# Reading a minibinder's interface with a nonstructural protein

The starting design is a 93-residue minibinder that lays its fifth strand alongside a strand of its target, a nonstructural protein, pairing backbone to backbone. The effects on binding described here are estimated from computed structures, and neither has been tested by experiment.

Target sequence: MKLYALHDRKACAFSSFHVERSDAQASRGFADAVRAKDSVFSKYPEDFELVSLCDVHAEYDDLPTHMAVGAMEFRVVLSASQVVSLDAAASGQLSLLKEA

Starting binder: SSETVTAKISVVSEDPDDVTEDDIELPADFSAEDLAEAVDEFAEENGLEDYQNAEAEVTAPDGSVRVFALALQEPFGGKVRFVIQLPATRKAI

Backbone model:
């Protein structure tokens, strides 16, 4: 499991801190948010990215009240631009199939 | 002592425009746990002990600023607050 966040590069802000089992699961949730109707992420796709912050262990005998994440280099998992580019490519591919 | 720093604590209620904010003093050598306990105490004093998100902006004696986000999660069926030091010039509130 890992801790993820949304990074707004224009506002210089992190938000939507959440735990997911893997990059694949986190990426699916983020991509769904980008694809949502009237999504701000698809309107300004160069501003938004999903980042991974740290590993989170699944097994605890005593769950801590607080969990510190050190000053780590945040790893970009997926950008909104990547989602938009993949969807544009898929739409172009579909259009070519329809012409055939 | 010359070994204190000021932290500006901001706690968000359910309304993101409703921020409860004040300054506190911390030992300059505070741990992440010391900071988190101070934020939790501040939130409790203001009736916000179940807060989802908070920010602490800590100013060192040399004027440099460190920003921490505190985020409530339930990854294992119990509540855990993550204390996250943000990269320079980044905010959470």
């Amino acid at each position: 499991m890992k801790l993820y966040a949304l990074h707004d590069r224009k506002a210089c802000a992190f938000s939507s801190f959440h735990v997911e089992r893997s990059d694949a699961q986190a990426s699916r949730g983020f991509a769904d948010a980008v694809r949502a109707k009237d999504s701000v992420f698809s309107k300004y796709p160069e501003d938004f990215e999903l980042v991974s912050l740290c590993d989170v262990h699944a097994e605890y005998d005593d769950l801590p009240t607080h969990m510190a994440v050190g000053a780590m280099e945040f790893r970009v998992v997926l950008s909104a631009s990547q989602v938009v580019s993949l969807d544009a490519a898929a739409s172009g591919q579909l259009s070519l199939l329809k012409e055939a | 002592s010359s070994e204190t720093v000021t932290a500006k604590i901001s706690v968000v209620s359910e309304d993101p425009d409703d921020v409860t904010e004040d300054d506190i003093e911390l030992p300059a050598d505070f741990s992440a746990e010391d900071l988190a306990e101070a934020v939790d105490e501040f939130a409790e004093e203001n009736g916000l002990e179940d807060y989802q998100n908070a920010e602490a902006e800590v100013t060192a004696p040399d004027g440099s600023v460190r920003v921490f986000a505190l985020a409530l999660q339930e990854p294992f069926g119990g509540k855990v607050r993550f204390v996250i030091q943000l990269p320079a010039t980044r905010k959470a509130i």

Binder Arg81 and Val83 make the strand pairing, while Phe82 and Ile84 cover a hydrophobic patch around target Leu3 and Val69. The binder's fourth strand crosses target Phe17, its first helix meets target His66, and its tail reaches target His7, Cys12 and Phe14.

All mutations are in the binder. Each round is compared with the baseline, the best design so far.

## Round 1: p.Arg81Thr, p.Lys91Tyr

Q: What happens when the fifth strand and tail each lose a positive charge?

A: The modelled interaction gets weaker. Thr81 keeps its backbone pairing with target Met67 and touches His66, but releases Thr65. Tyr91 loses the backbone bonds to target Cys12 and Phe14, and binder Arg90 loses its bond to target His7, suggesting a loosened tail.

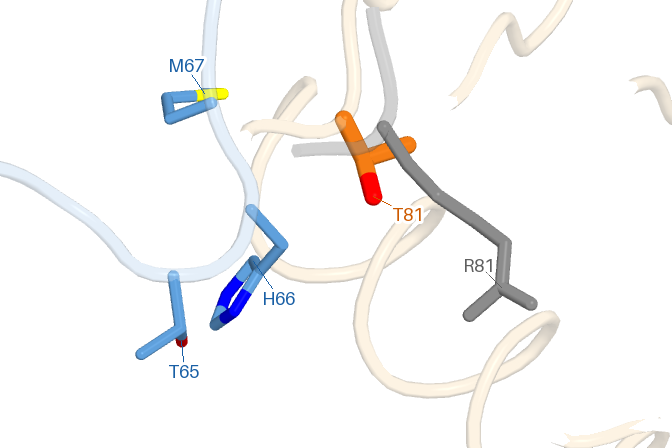
p.Arg81Thr, with the old side chain gray, the new one orange, and target Thr65, His66 and Met67 blue. These views use one predicted model apiece and draw its polar contacts as dashes; some don't hold up in repeat predictions, and the text doesn't count them.

## Round 2: p.Pro75Lys, p.Phe82Lys

Q: How do lysines fare in the fifth strand and the loop before it?

A: They bring a large predicted loss, with no reliable binding position. Pro75 and Phe82 both touch target Val19 in the baseline, and Phe82 also covers target Leu3, Val56, Met67 and Val69. Burying charge there is probably costly.

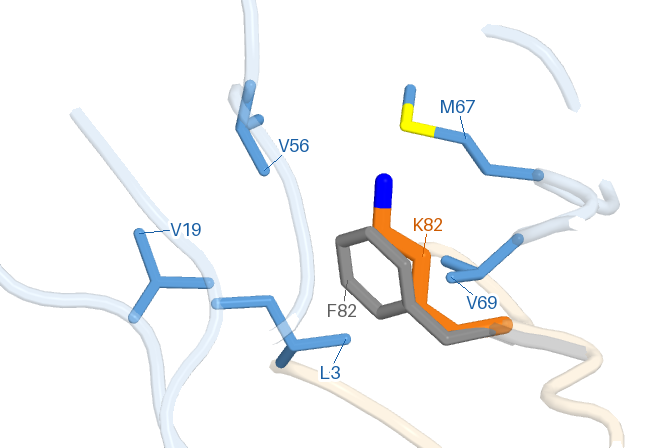
p.Phe82Lys, overlaid on the earlier pose, with target Leu3, Val19, Val56, Met67 and Val69.

## Round 3: p.Ala69Glu, p.Pro87Ile

Q: What about glutamate in the fourth strand and isoleucine in the tail?

A: The pair is predicted to be strongly deleterious, and the binder's placement becomes uncertain. Ala69 normally rests on target Phe17, and Pro87 on target Phe14 and Phe74. Charge against an aromatic face, lost proline rigidity, or both could be responsible.

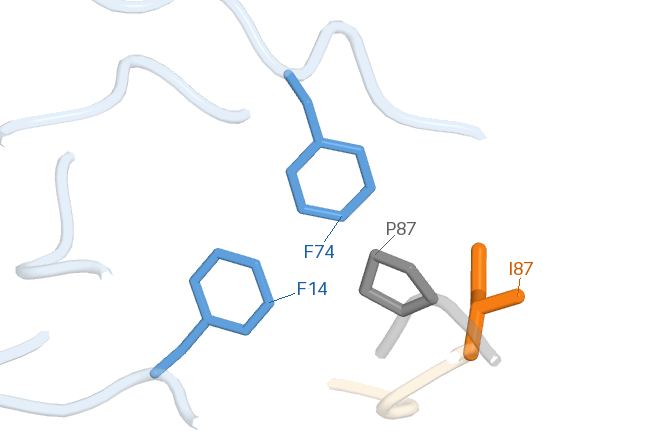
p.Pro87Ile with target Phe14 and Phe74.

## Round 4: p.Ala36Gly, p.Lys91Arg

Q: What follows from trimming a helix methyl group and exchanging basic residues in the tail?

A: A predicted gain, and both mutations enter the baseline. Where Ala36 leaned on target His66, Gly36 hydrogen-bonds to it through the backbone, perhaps because glycine allows a closer approach. Arg91 retains the backbone bonds to target Cys12 and Phe14. Binder Asp40 and Val80 lose their packing against target His66 and Leu63, respectively. Neither mutation can be credited alone.

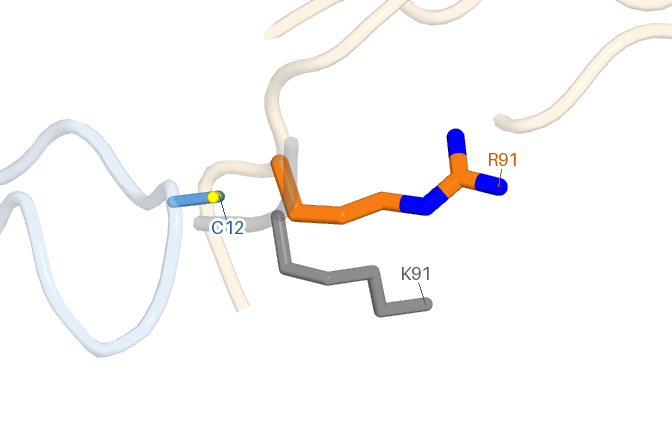
p.Lys91Arg with target Cys12.

## Round 5: p.Val83Ile, p.Gln85Phe, p.Pro87Glu

Q: How does the design respond to a bulkier fifth strand and an acidic tail residue?

A: The modelled interaction gets much weaker, leaving no dependable arrangement. In the baseline, Val83 and Gln85 together pair with the backbone of target Met67, Val69 and Ala71. Extra bulk may disturb that pairing, while Glu87 puts charge where proline meets target Phe14 and Phe74.

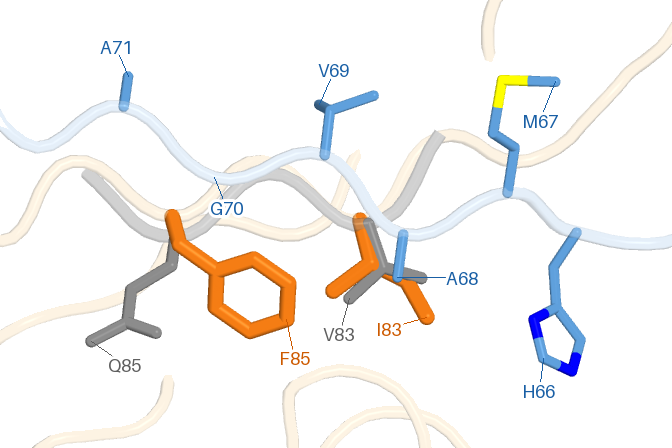
p.Val83Ile and p.Gln85Phe with target His66 through Ala71.

## Round 6: p.Ile84Trp, p.Gln85Tyr, p.Thr89Trp

Q: What do aromatic residues do along the fifth strand and tail?

A: They are predicted to destabilize the complex severely, and its geometry is unresolved. Ile84 fits against target Leu3, Phe17 and Val69, where tryptophan may be too large. Tyr85 could upset the strand pairing, whereas Thr89 only grazes target Cys12 and has little contact to lose.

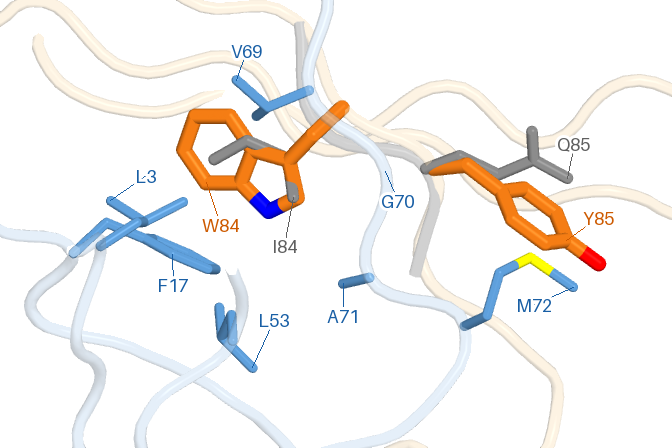
p.Ile84Trp and p.Gln85Tyr, overlaid on the earlier pose, with target Leu3, Phe17, Val69 and Ala71.

## Round 7: p.Ala69Pro, p.Ile84Met

Q: What if substitutions in the fourth and fifth strands stay nonpolar?

A: The predicted loss is large, with no trustworthy placement. Both original residues touch target Phe17. Proline lacks a backbone amide hydrogen and may distort its strand, while flexible methionine may fill the patch less snugly than branched isoleucine.

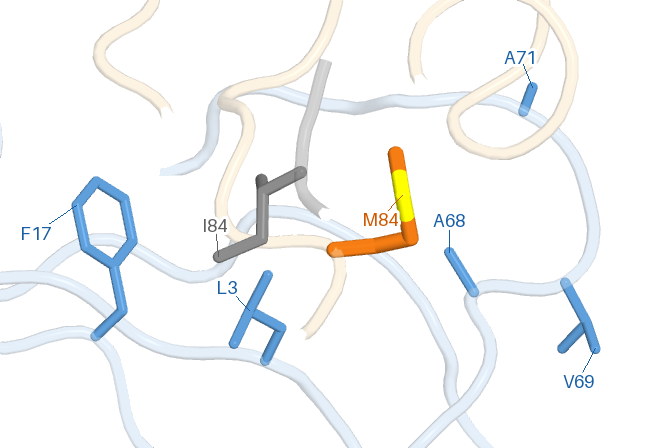
p.Ile84Met with target Leu3, Phe17 and Val69.

## Round 8: p.Gly36Ala, p.Val80Phe, p.Pro87Ser

Q: How does restoring the helix alanine combine with strand and tail changes?

A: This is predicted to be highly deleterious, and the new contacts cannot be read reliably. Gly36 and Val80 both meet target His66, so enlarging them may crowd it. Ser87 also gives up the proline ring that lies against target Phe14, Ala71 and Phe74.

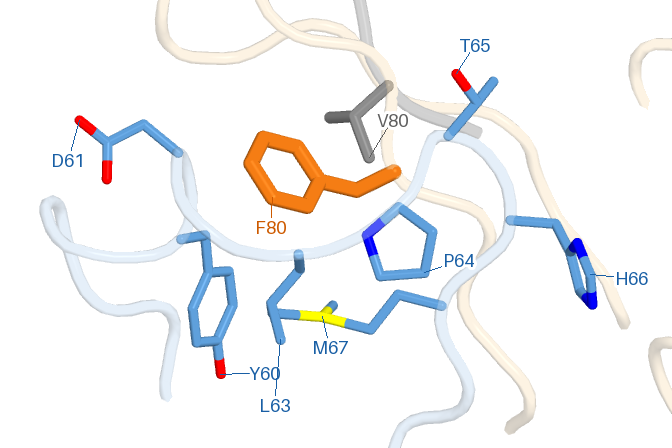
p.Val80Phe with target Tyr60, Leu63, His66 and Met67.

## Round 9: p.Gly78Met, p.Val80Phe, p.Gln85Met

Q: And the same phenylalanine with methionines in the preceding loop and fifth strand?

A: The outcome is a predicted loss. Phe80 contacts target Met67 instead of His66. Neither methionine finds a lasting partner, and the backbone bonds from position 85 to target Val69 and Ala71 disappear. Binder Phe76 also leaves target Tyr60. The milder result suggests that Phe80 alone does not explain round 8.

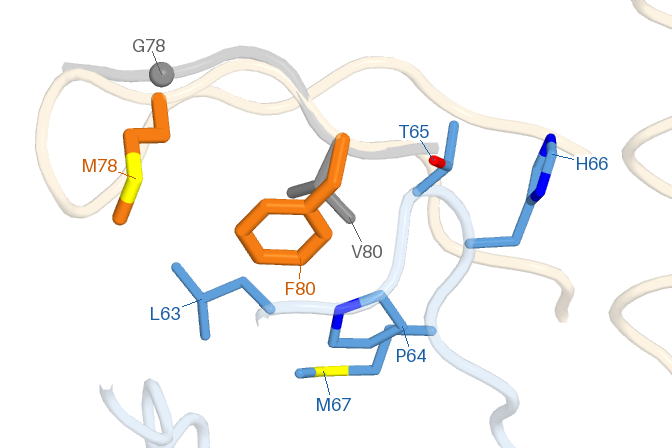
p.Val80Phe and p.Gly78Met with target Leu63 through Met67.

## Round 10: p.Gln73Lys, p.Ile84Glu

Q: What comes of opposite charges in the fourth and fifth strands?

A: They are predicted to destabilize the complex greatly, leaving no clear binding mode. Gln73 hydrogen-bonds to the backbone of target Phe17, which lysine may not reproduce. Glu84 would probably have to shed water to sit against nonpolar target Leu3, Phe17 and Val69.

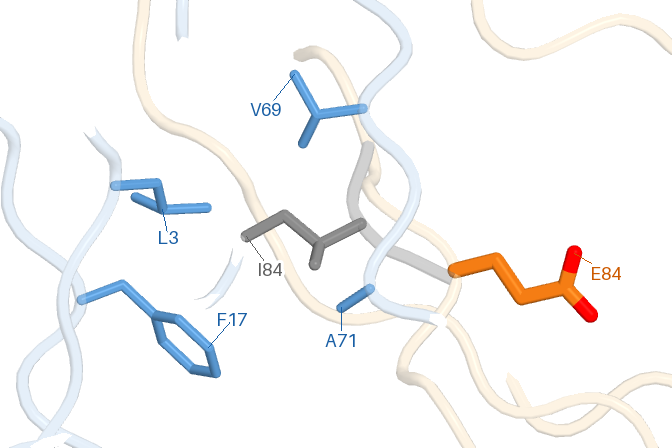
p.Ile84Glu, overlaid on the earlier pose, with target Leu3, Phe17, Val69 and Ala71.

## Round 11: p.Gly36His, p.Arg90Ile, p.Arg91Leu

Q: What does a more hydrophobic tail do alongside a helix histidine?

A: The modelled interaction gets far weaker, and the binder cannot be placed with confidence. Arg90 hydrogen-bonds to target His7 and lies against Cys12 and Phe14, but isoleucine lacks its reach and polar tip. Leu91 might disturb the tail's backbone pairing, and His36 might crowd target His66.

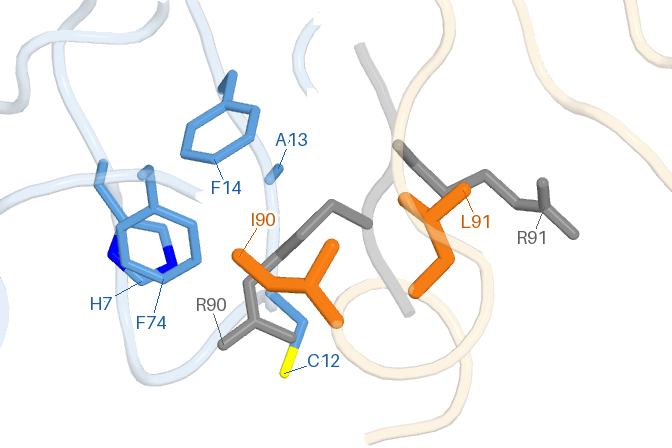
p.Arg90Ile and p.Arg91Leu, overlaid on the earlier pose, with target His7, Cys12 and Phe14.

## Round 12: p.Val80Thr, p.Arg81Ser

Q: How do small hydroxyl side chains fare in the fifth strand?

A: They are predicted to be deleterious. Thr80 trades target His66 for contact with Leu63 and a hydrogen bond to the Pro64 backbone. Ser81 preserves the strand pairing, and binder Glu37 and Asp40 gain packing against target His66. These contacts do not explain the loss.

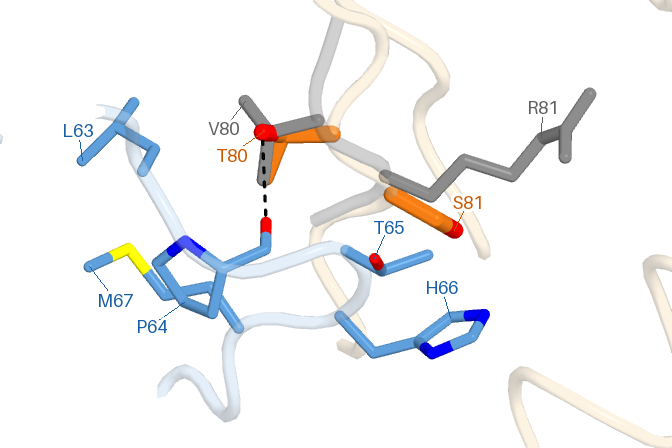
p.Val80Thr and p.Arg81Ser with target Leu63 through Met67.

## Round 13: p.Gln73Ser, p.Thr89Val

Q: What about a shorter polar residue in the fourth strand, with valine in the tail?

A: A predicted loss follows. Ser73 loses the bond to the backbone of target Phe17 and only brushes His18 and Val19, probably for lack of reach. Val89, like threonine, hardly meets target Cys12.

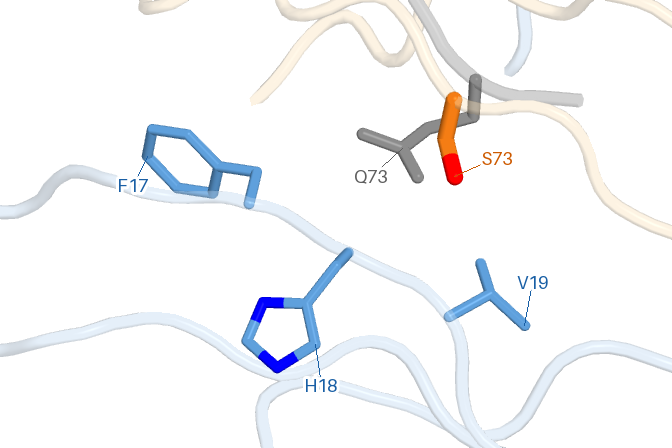
p.Gln73Ser with target Phe17, His18 and Val19.

## Round 14: p.Phe76Lys, p.Val83Pro

Q: What results from lysine in the loop and proline in the fifth strand?

A: The predicted loss is large, and no credible arrangement emerges. Lysine removes the ring that meets target Met1, Ala58 and Tyr60. Proline cannot donate a backbone hydrogen bond, so it likely breaks the pairing Val83 makes with target Met67 and Val69.

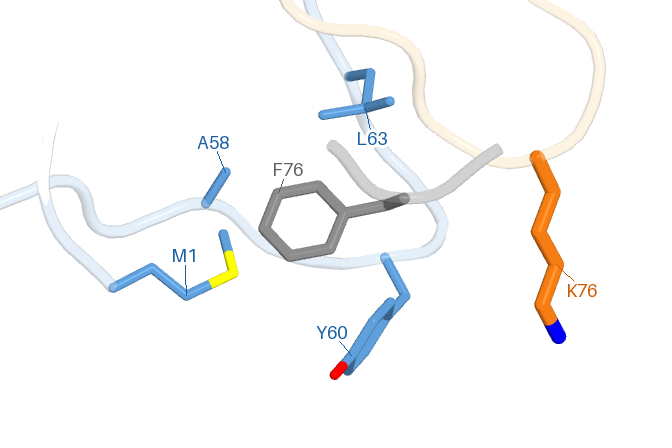
p.Phe76Lys, overlaid on the earlier pose, with target Met1, Ala58, Tyr60 and Leu63.

## Round 15: p.Pro75Asp, p.Pro87Gly, p.Ala92Glu

Q: What happens when two loop prolines are replaced and the tail gains glutamate?

A: The set is predicted to be strongly deleterious, with the binding position left in doubt. Losing the prolines may loosen both loops. The acids also replace nonpolar contacts, those of Pro75 with target Val19 and Ala92 with target Phe17.

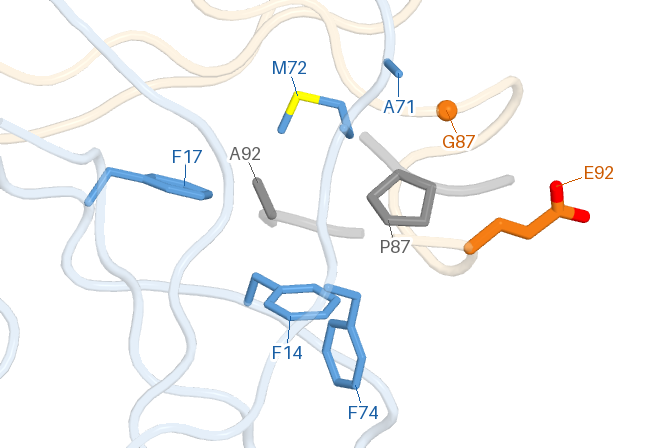
p.Pro87Gly and p.Ala92Glu with target Phe14, Phe17, Ala71 and Phe74.

## Round 16: p.Phe76Trp, p.Phe82Ile, p.Leu86Ile

Q: What does reshaping hydrophobic residues in the loop, fifth strand and tail do?

A: The modelled interaction gets stronger, and all three mutations are kept. Trp76 leaves target Met1 and Ala58, keeps Tyr60, adds Val56, Leu63 and Met67, and hydrogen-bonds to the His57 backbone. Smaller Ile82 retains target Leu3, Met67 and Val69 but releases Val19 and Val56. Ile86 keeps target Phe14 and adds Met72. Elsewhere, binder Pro75 and Val80 gain target Met1 and Leu63, respectively, while binder Ile84 leaves target Phe17. The larger ring may complement the smaller strand residue, but their effects are not separated.

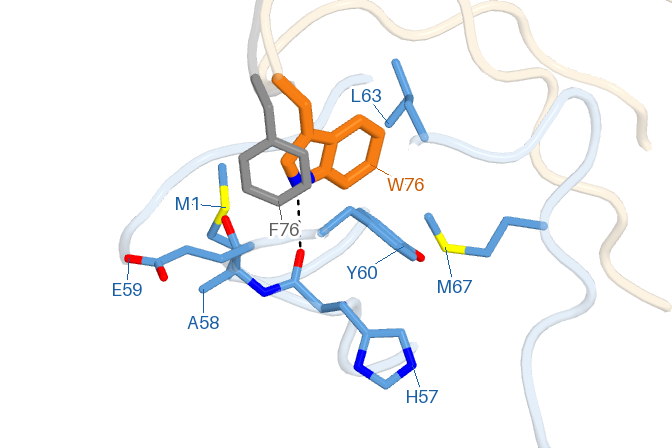
p.Phe76Trp with target Met1, His57, Tyr60, Leu63 and Met67.

## The resulting design

The best design combines p.Ala36Gly and p.Lys91Arg with p.Phe76Trp, p.Phe82Ile and p.Leu86Ile. It shows a large predicted gain over the start, with a confidently modelled interface.

Final binder: SSETVTAKISVVSEDPDDVTEDDIELPADFSAEDLGEAVDEFAEENGLEDYQNAEAEVTAPDGSVRVFALALQEPWGGKVRIVIQIPATRRAI

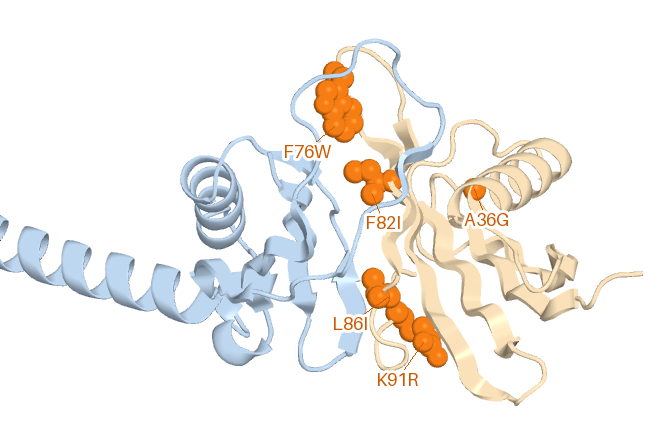
The final complex, with the target pale blue, the binder pale orange, and side chains that differ from the start as orange spheres.

## What this target wants from a binder

The predictions favor a binder strand that pairs through positions 81 and 83 with target Thr65, Met67 and Val69. Branched hydrophobic residues at binder positions 82 and 84 suit the patch around target Leu3, and a large aromatic at 76 suits the surface around target Tyr60.

Around this core, they favor binder Gly36 beside target His66, small Ala69 against target Phe17, and Gln73 reaching that residue's backbone. They also favor keeping binder Pro75 and Pro87, a hydrophobic residue at 86, and long basic residues at 90 and 91, where the tail meets target His7, Cys12 and Phe14.

They disfavor charge on the nonpolar contacts, proline within the binder's strands, extra bulk along its fifth strand, and shorter side chains at 73 or 81. Because every round combines mutations, these preferences are inferences about groups of changes, and no single substitution has been isolated.